Interviewer: The target is a eukaryotic RNA helicase, or a domain of one: MAGTSERQRSGMASDEKLGRVTSDGLEPITSFDEMGLKDDVLRGIYQYGYEKPSAIQQRAVRSIIGGHDVIAQAQSGTGKTSMIALSVCHLVDTSYRDVQALILCPTRELAAQTEKLILGVGNFINIQVHACVGGKSVGEDIRKLEHGVHVVCGTPGRVFDMIKRRTLRTRAMKLLVLDESDEMLSRGFKDQIYDVYRYLPPELQVCLVSATLAHETLEMTKKFMTDPVRIPAQREI

The starting binder is a nanobody: QVQLVESGGGLVQAGGSLRLSCAASGFTGRPRVKAWYRQAPGKEREWVAAIIGKYGVTKYADSVKGRFTISRDNAKNTVYLQMNSLKPEDTAVYYCYVKSSSSYWGQGTQVTVSA

Predicted complex (target, then binder):
């Protein structure tokens, strides 16, 4: 999966625009071993088959696991989903079974992919994940959430429904990930995202991942985030 | 150094009102998250209300929606919690919380609501 993102077409004389350095001034971290990840998460990364972090992972993971709000500009195929998975597995405390991380996605397919990846990377921490998506049984969502999970991935409407039913408890949530934010907004999920956000604890960390930062996406970052670390698209570095 | 000083707590009869204030000092800018938490005896601390960001987006716990109003005065660097229609279950120590680059907590102010 990560190997397809190695094609770079920016090496010509038209290069000149360097992207932004992260706000903390740190250089890219080129090894998973150096990122400060928990040992069992690191074992899960290598057991899953990753060897070297992608460019976005090298620049973003330390800021996410350090508790900063992060705006990561990234497209599919750049390692963004595995960036999310690594970071979530690090930040969650699996010693208790309250939902601590919530990942909003535009599609059921991305939510399912994200669930699989978190389960794979988190194999050695026994992480529990549930994908809450439209088009599947509400009763199954209720049953799984009542049993208890550490992470929920889902589409905004179904996630908000579970919050309103009080089956998805929000008191322990410490991380919100807004994945493919430009796509979620283009699908008309703006109101549902805002509704979800309003139920989350105020000390929440927010990570926003988007291929583009259109006006509406930037307005959302201003409302949800405090002093975010900005990680520009690869072409802008 | 950053300091958060709460005031306005006290004893009040059910159905009454109180207004809490939290004066913040020592910040080198305008913190973007300001909130009130509370902790009743024998219970975990819980968030009550928050005002977030440049645009002042407000959030409320379900148990206080419609009764409590958070507001701020950026010129005085102060956040307020107007508490109306108080119930005995609102009895708790109320803490001011501010997040900028770090999280800061006040010492707390007691609110007691008698039947």
């Amino acid at each position: 999966m990560a190997g397809t993102s190695e094609r770079q077409r920016s090496g010509m004389a038209s290069d000149e625009k360097l992207g932004r350095v992260t706000s903390d001034g740190l250089e890219p971290i080129t090894s998973f071993d150096e990122m400060g990840l928990k040992d069992d998460v690191l074992r899960g990364i290598y057991q899953y088959g990753y060897e070297k972090p992608s460019a976005i992972q090298q620049r973003a993971v330390r800021s996410i696991i350090g508790g900063h709000d992060v705006i990561a500009q990234a497209q599919s195929g750049t390692g963004k989903t595995s960036m999310i998975a690594l970071s979530v597995c690090h930040l969650v405390d699996t010693s208790y079974r309250d939902v601590q991380a919530l990942i909003l996605c535009p599609t059921r397919e991305l939510a399912a992919q994200t669930e699989k990846l978190i389960l794979g990377v988190g194999n050695f921490i026994n992480i529990q994940v549930h994908a809450c998506v439209g088009g599947k049984s509400v009763g199954e969502d209720i049953r799984k959430l009542e049993h208890g999970v550490h992470v929920v991935c889902g589409t905004p409407g179904r996630v908000f429904d579970m919050i309103k039913r009080r089956t998805l408890r929000t008191r322990a949530m410490k991380l919100l990930v807004l994945d493919e934010s430009d796509e979620m907004l283009s699908r008309g999920f703006k109101d549902q995202i805002y509704d979800v956000y309003r139920y989350l604890p105020p000390e929440l960390q927010v990570c926003l991942v988007s291929a583009t930062l259109a006006h509406e996406t930037l307005e959302m970052t201003k409302k949800f985030m405090t002093d975010p670390v900005r990680i520009p698209a690869q072409r802008e570095i | 150094q950053v300091q958060l000083v709460e005031s306005g707590g006290g004893l009040v009869q059910a159905g009454g009102s109180l207004r809490l204030s939290c004066a913040a000092s020592g910040f080198t800018g305008r913190p973007r998250v300001k909130a009130w938490y509370r902790q009743a005896p024998g219970k975990e601390r819980e968030w009550v209300a928050a005002i977030i960001g440049k645009y002042g987006v407000t959030k409320y716990a379900d148990s206080v929606k419609g009764r409590f109003t958070i507001s701020r005065d950026n010129a005085k660097n102060t956040v307020y919690l107007q508490m109306n229609s108080l119930k005995p279950e609102d009895t708790a120590v109320y803490y001011c919380y501010v997040k900028s680059s770090s999280s800061y907590w006040g010492q707390g102010t007691q609110v007691t609501v008698s039947a």

How does it sit, numbering each chain sequentially rather than by an antibody scheme?

Designer: Binder A35, Y37, W47 and A50 surround target loop residue P202. In CDR2, binder Y55 and V57 rest against target K222 and K223, while binder K59 hydrogen-bonds to the target backbone at Y197 and L200. All structures and outcomes here are computed, not measured.

Interviewer: How does the Y55W mutant fare against the starting design?

Designer: It is predicted to fare worse. Binder Y55 lies against target K222, whereas with tryptophan no reliable pose emerges. The larger ring may not fit beside that helix, and tyrosine stays.

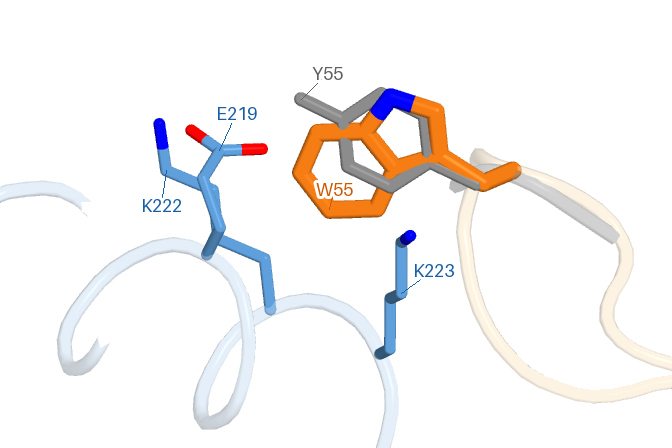
Y55W is overlaid on the earlier pose near target E219, K222 and K223, with the old side chain gray, the new orange and target residues blue. Only one of the repeated predictions is pictured each time, with dashes for its possible hydrogen bonds; some don't hold up in repeat predictions, and the text doesn't count them.

Interviewer: Does A50E+Y55G strengthen the binder's hold?

Designer: No, predicted binding gets far weaker, and the pose becomes uncertain. Glutamate puts bulk and charge where alanine meets target P202, while glycine removes the ring against target K222. Either could be responsible, and neither is kept.

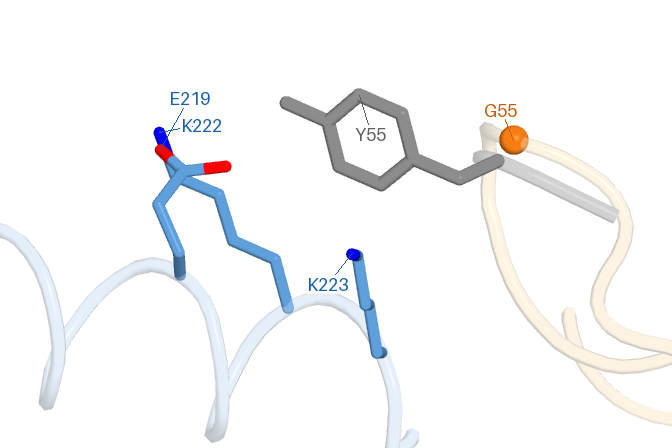
Y55G is overlaid on the earlier pose beside target E219, K222 and K223.

Interviewer: Does the I52V mutant still hold on as well?

Designer: Yes, about as well in the prediction. Both side chains only graze target Y197 and K223 from CDR2, so losing a methyl group probably costs little. Isoleucine stays.

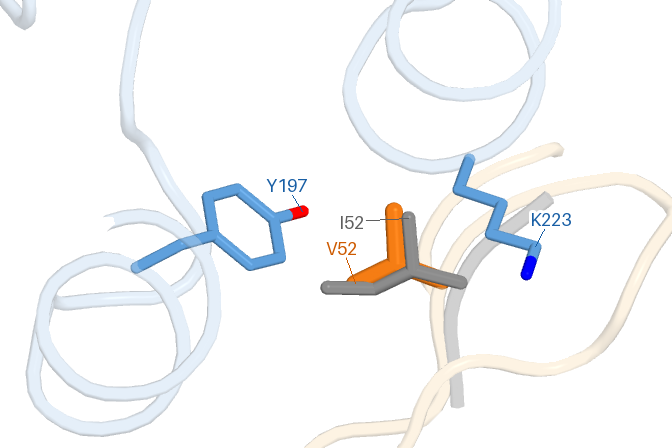
I52V appears with target Y197 and K223.

Interviewer: Does V57F reduce affinity?

Designer: No, predicted affinity increases. Valine reaches only target K223, while phenylalanine also meets Y194, Y197 and R198. Its ring plausibly suits this helical patch of tyrosines and long side chains with hydrocarbon stems. Binder D62 also gains a hydrogen bond to target Y199. This becomes the running best.

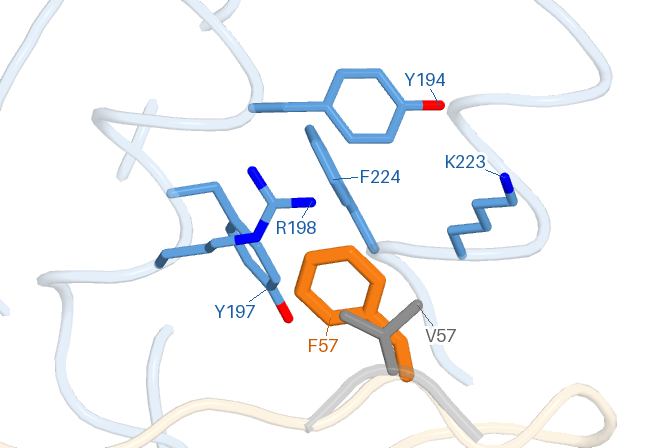
V57F appears among target Y194, Y197, R198, K223 and F224.

Interviewer: Should I expect F57L to leave binding intact, or change it?

Designer: Expect a change for the worse. Leucine keeps only target Y197 among the ring's partners. The pose shifts, and although binder R32 gains hydrogen bonds to the target backbone, binder Y55 leaves target K222 and the bond to target Y199 disappears. Hydrophobicity alone seems insufficient, so F57 stays.

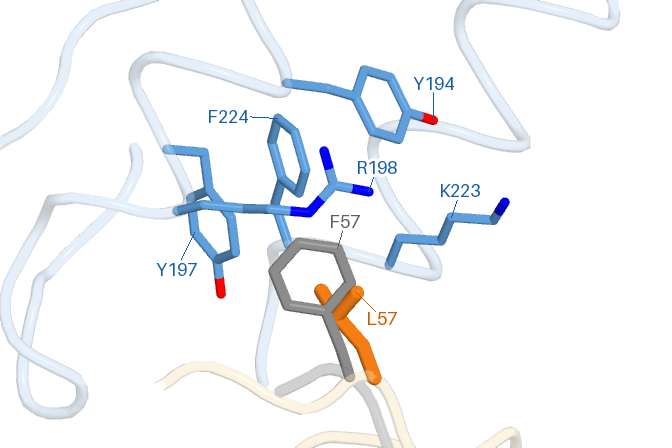
F57L appears among target Y194, Y197, R198, K223 and F224.

Interviewer: Does P31I+Y55L+F57V improve recognition of the target?

Designer: No, predicted recognition worsens sharply, leaving no dependable pose. Binder P31 has no stable contact to lose, but the other mutations strip both rings from the target's helices. That is a plausible cause, though the effects cannot be separated. All are discarded.

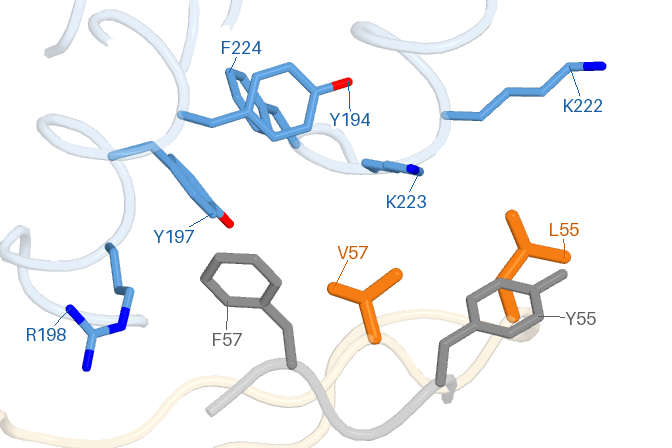
F57V and Y55L appear with target Y194, Y197, R198, K222, K223 and F224.

Interviewer: How does R32K fare compared with the running best?

Designer: It is predicted to fare better. Arginine in this CDR1 position leans on target T226. Lysine keeps that contact and adds a salt bridge to target D69 and a hydrogen bond to the target's L204 backbone, perhaps because its compact charged tip fits more easily. It is carried forward.

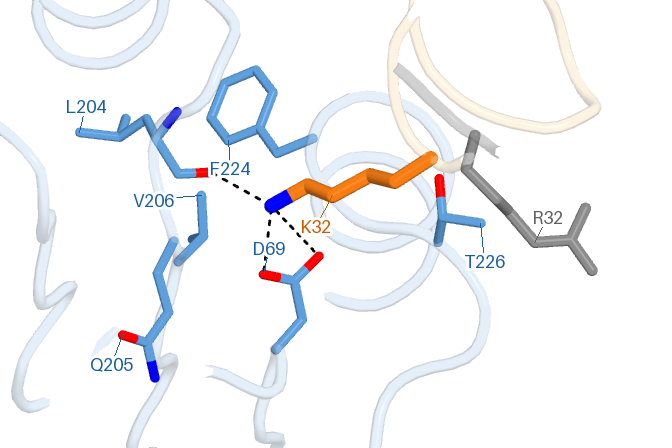
R32K appears near target D69, L204 and T226, with the old binder overlaid on the new pose.

Interviewer: Does K32Y+A50S+S103N strengthen binding?

Designer: No, modelled binding gets much weaker, and the binder cannot be placed reliably. Tyrosine removes the charge paired with target D69, and serine brings a hydroxyl toward the nonpolar ring of target P202. Binder S103 has no lasting contact. The cause is not isolated, and the running best stands.

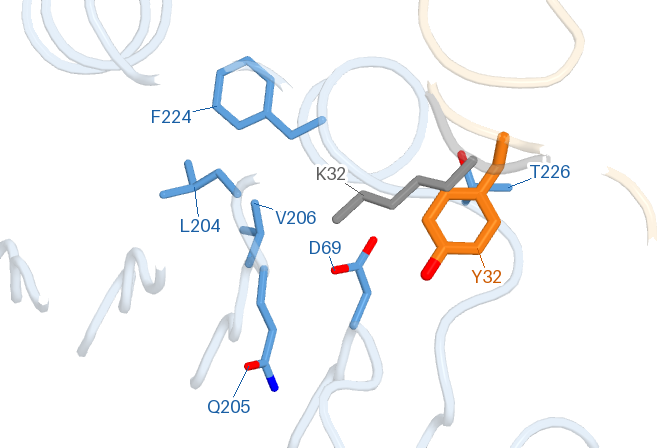
K32Y is overlaid on the earlier pose near target D69, L204 and T226.

Interviewer: Does the G53M mutant hold on as well as before?

Designer: No, it is predicted to hold less well. Glycine brushes target T226, while methionine finds no steady partner. The pose shifts, pulling binder V33 off target P202 and breaking hydrogen bonds from binder K59 and K99 to the target backbone. CDR2 may need glycine's flexibility or small size here, and it stays.

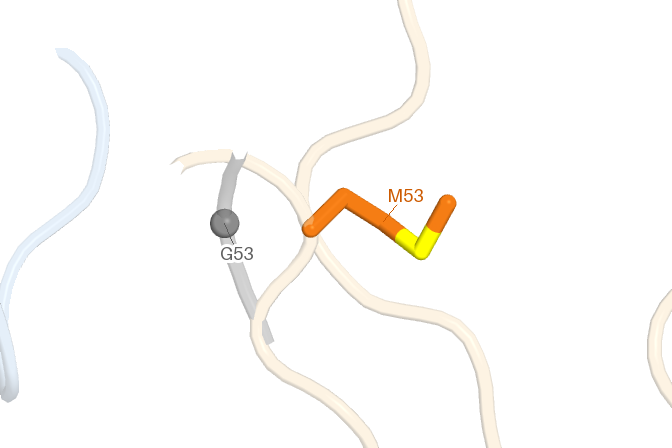
G53M appears with the old binder overlaid on the new pose and no target residue near enough to draw.

Interviewer: Does G29R reduce affinity?

Designer: No, computed affinity seems steady. Glycine makes no regular contact, and arginine only skims target D227, without a salt bridge. The pose shifts and binder E44 stops resting on target R171, apparently at little net cost. G29 stays.

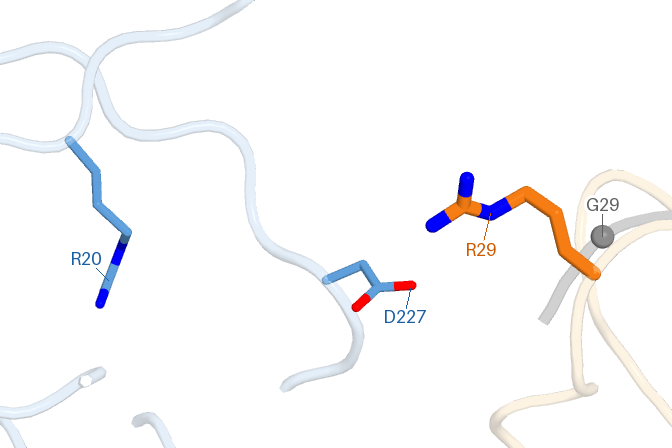
G29R appears with target R20 and D227.

Interviewer: Should I expect R30P+S102Q to leave binding intact?

Designer: Expect a change for the better. The contacts do not explain it: binder R30 loses its salt bridge to target D227, and neither new residue engages the target steadily. Proline might stiffen CDR1 usefully, but neither mutation is tested alone. Both join the running best.

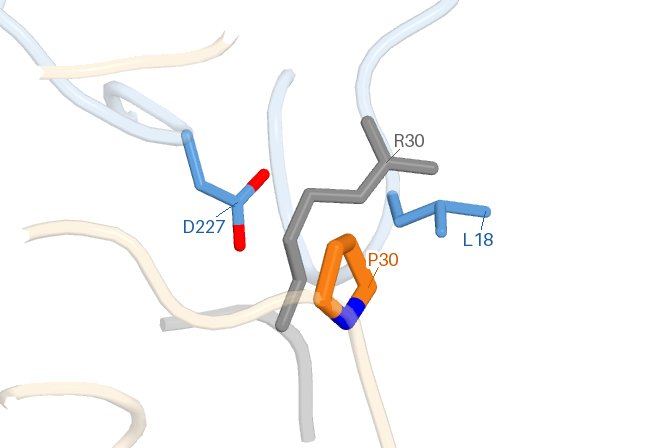
R30P appears with target L18 and D227.

Interviewer: Does K54N+K59I+K99R confer improved recognition?

Designer: No, predicted recognition is far worse, with no trustworthy pose. Isoleucine's side chain cannot replace binder K59's hydrogen bonds to the target backbone at Y197 and L200. Arginine might also disturb binder K99's bond to the backbone of target E203, while binder K54 has no settled partner. None can be singled out, and none is kept.

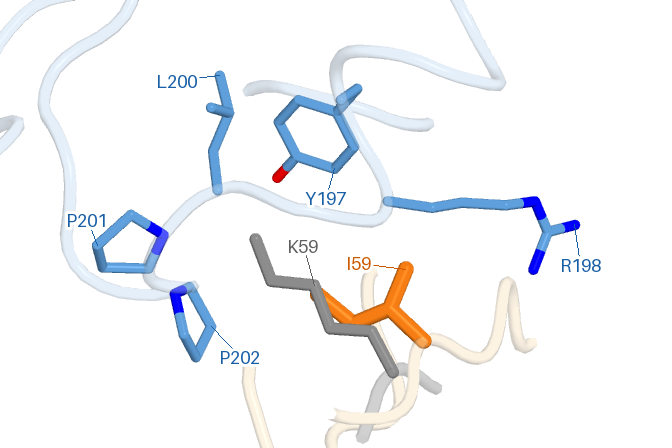
K59I appears with target Y197, R198, L200, P201 and P202.

Interviewer: How does V33T+K54E+Q102S compare with the running best?

Designer: It fares better in the prediction. Binder position 33 trades contact with target P202 for packing and a hydrogen bond at target T226. Binder E54 only grazes target K222, though the opposite charges may help, and the restored binder S102 makes no steady contact.

The pose shifts too: binder Y37, I52 and Y55 gain packing against target E203, F224 and E219 respectively, while binder K32 leaves target T226 and binder K99 loses its bond to target E203. The mutations are carried forward together, without individual credit.

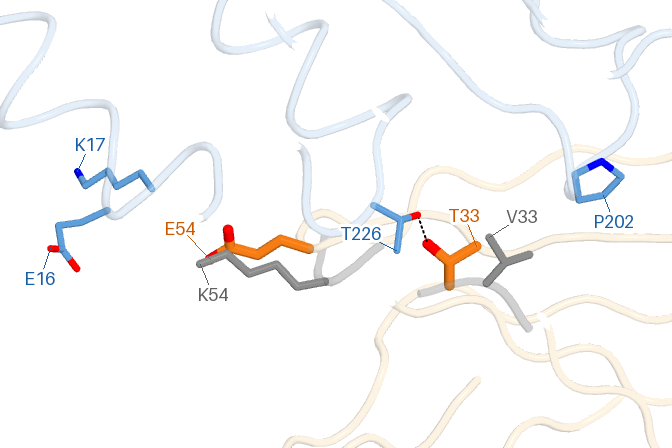
V33T and K54E appear with target E16, K17, P202 and T226.

Interviewer: Does K59L strengthen the hold?

Designer: No, predicted binding gets far weaker. Leucine still touches target Y197 and R198, but lysine's hydrogen bonds to the target backbone vanish. The pose shifts, separating binder A35 from target P202 and binder W47 from target L200. Together with the mutant containing K59I, this suggests that lysine's amino group anchors the interface. K59 stays.

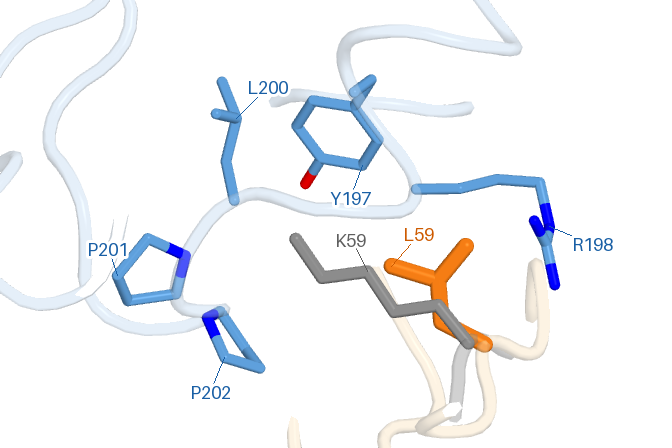
K59L appears with target Y197, R198, L200, P201 and P202.

Interviewer: Which design is best overall?

Designer: The one carrying R30P+R32K+V33T+K54E+V57F, which has a confidently modelled interface and is predicted to bind far better than the start: QVQLVESGGGLVQAGGSLRLSCAASGFTGPPKTKAWYRQAPGKEREWVAAIIGEYGFTKYADSVKGRFTISRDNAKNTVYLQMNSLKPEDTAVYYCYVKSSSSYWGQGTQVTVSA

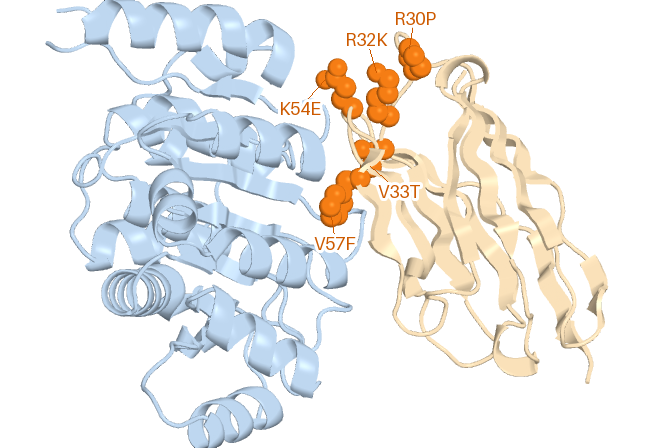
The final complex shows the target in pale blue and the binder in pale orange, with side chains that differ from the start as orange spheres.

Interviewer: What does this target want from a binder?

Designer: The predictions favor a cradle around target P202, built from the binder's small A35 and A50 and aromatic Y37 and W47. Alongside it, they favor binder K59 bonding to the target backbone, binder F57 covering target Y194, Y197, R198 and K223, and binder Y55 lying along target E219, K222 and K223.

Polar contacts complete the modelled interface: binder T33 with target T226, binder E44 with target R171, and binder D62 with target R166 and Y199. A lysine near target D69 and L204 also seems welcome, supplied earlier by binder K32 and finally by binder K99.

The predictions argue against aliphatic replacements for binder K59, smaller side chains at 57, replacing Y55, and bulk at 53. Polar residues at binder position 50 look risky too, though that evidence comes only from combined mutations.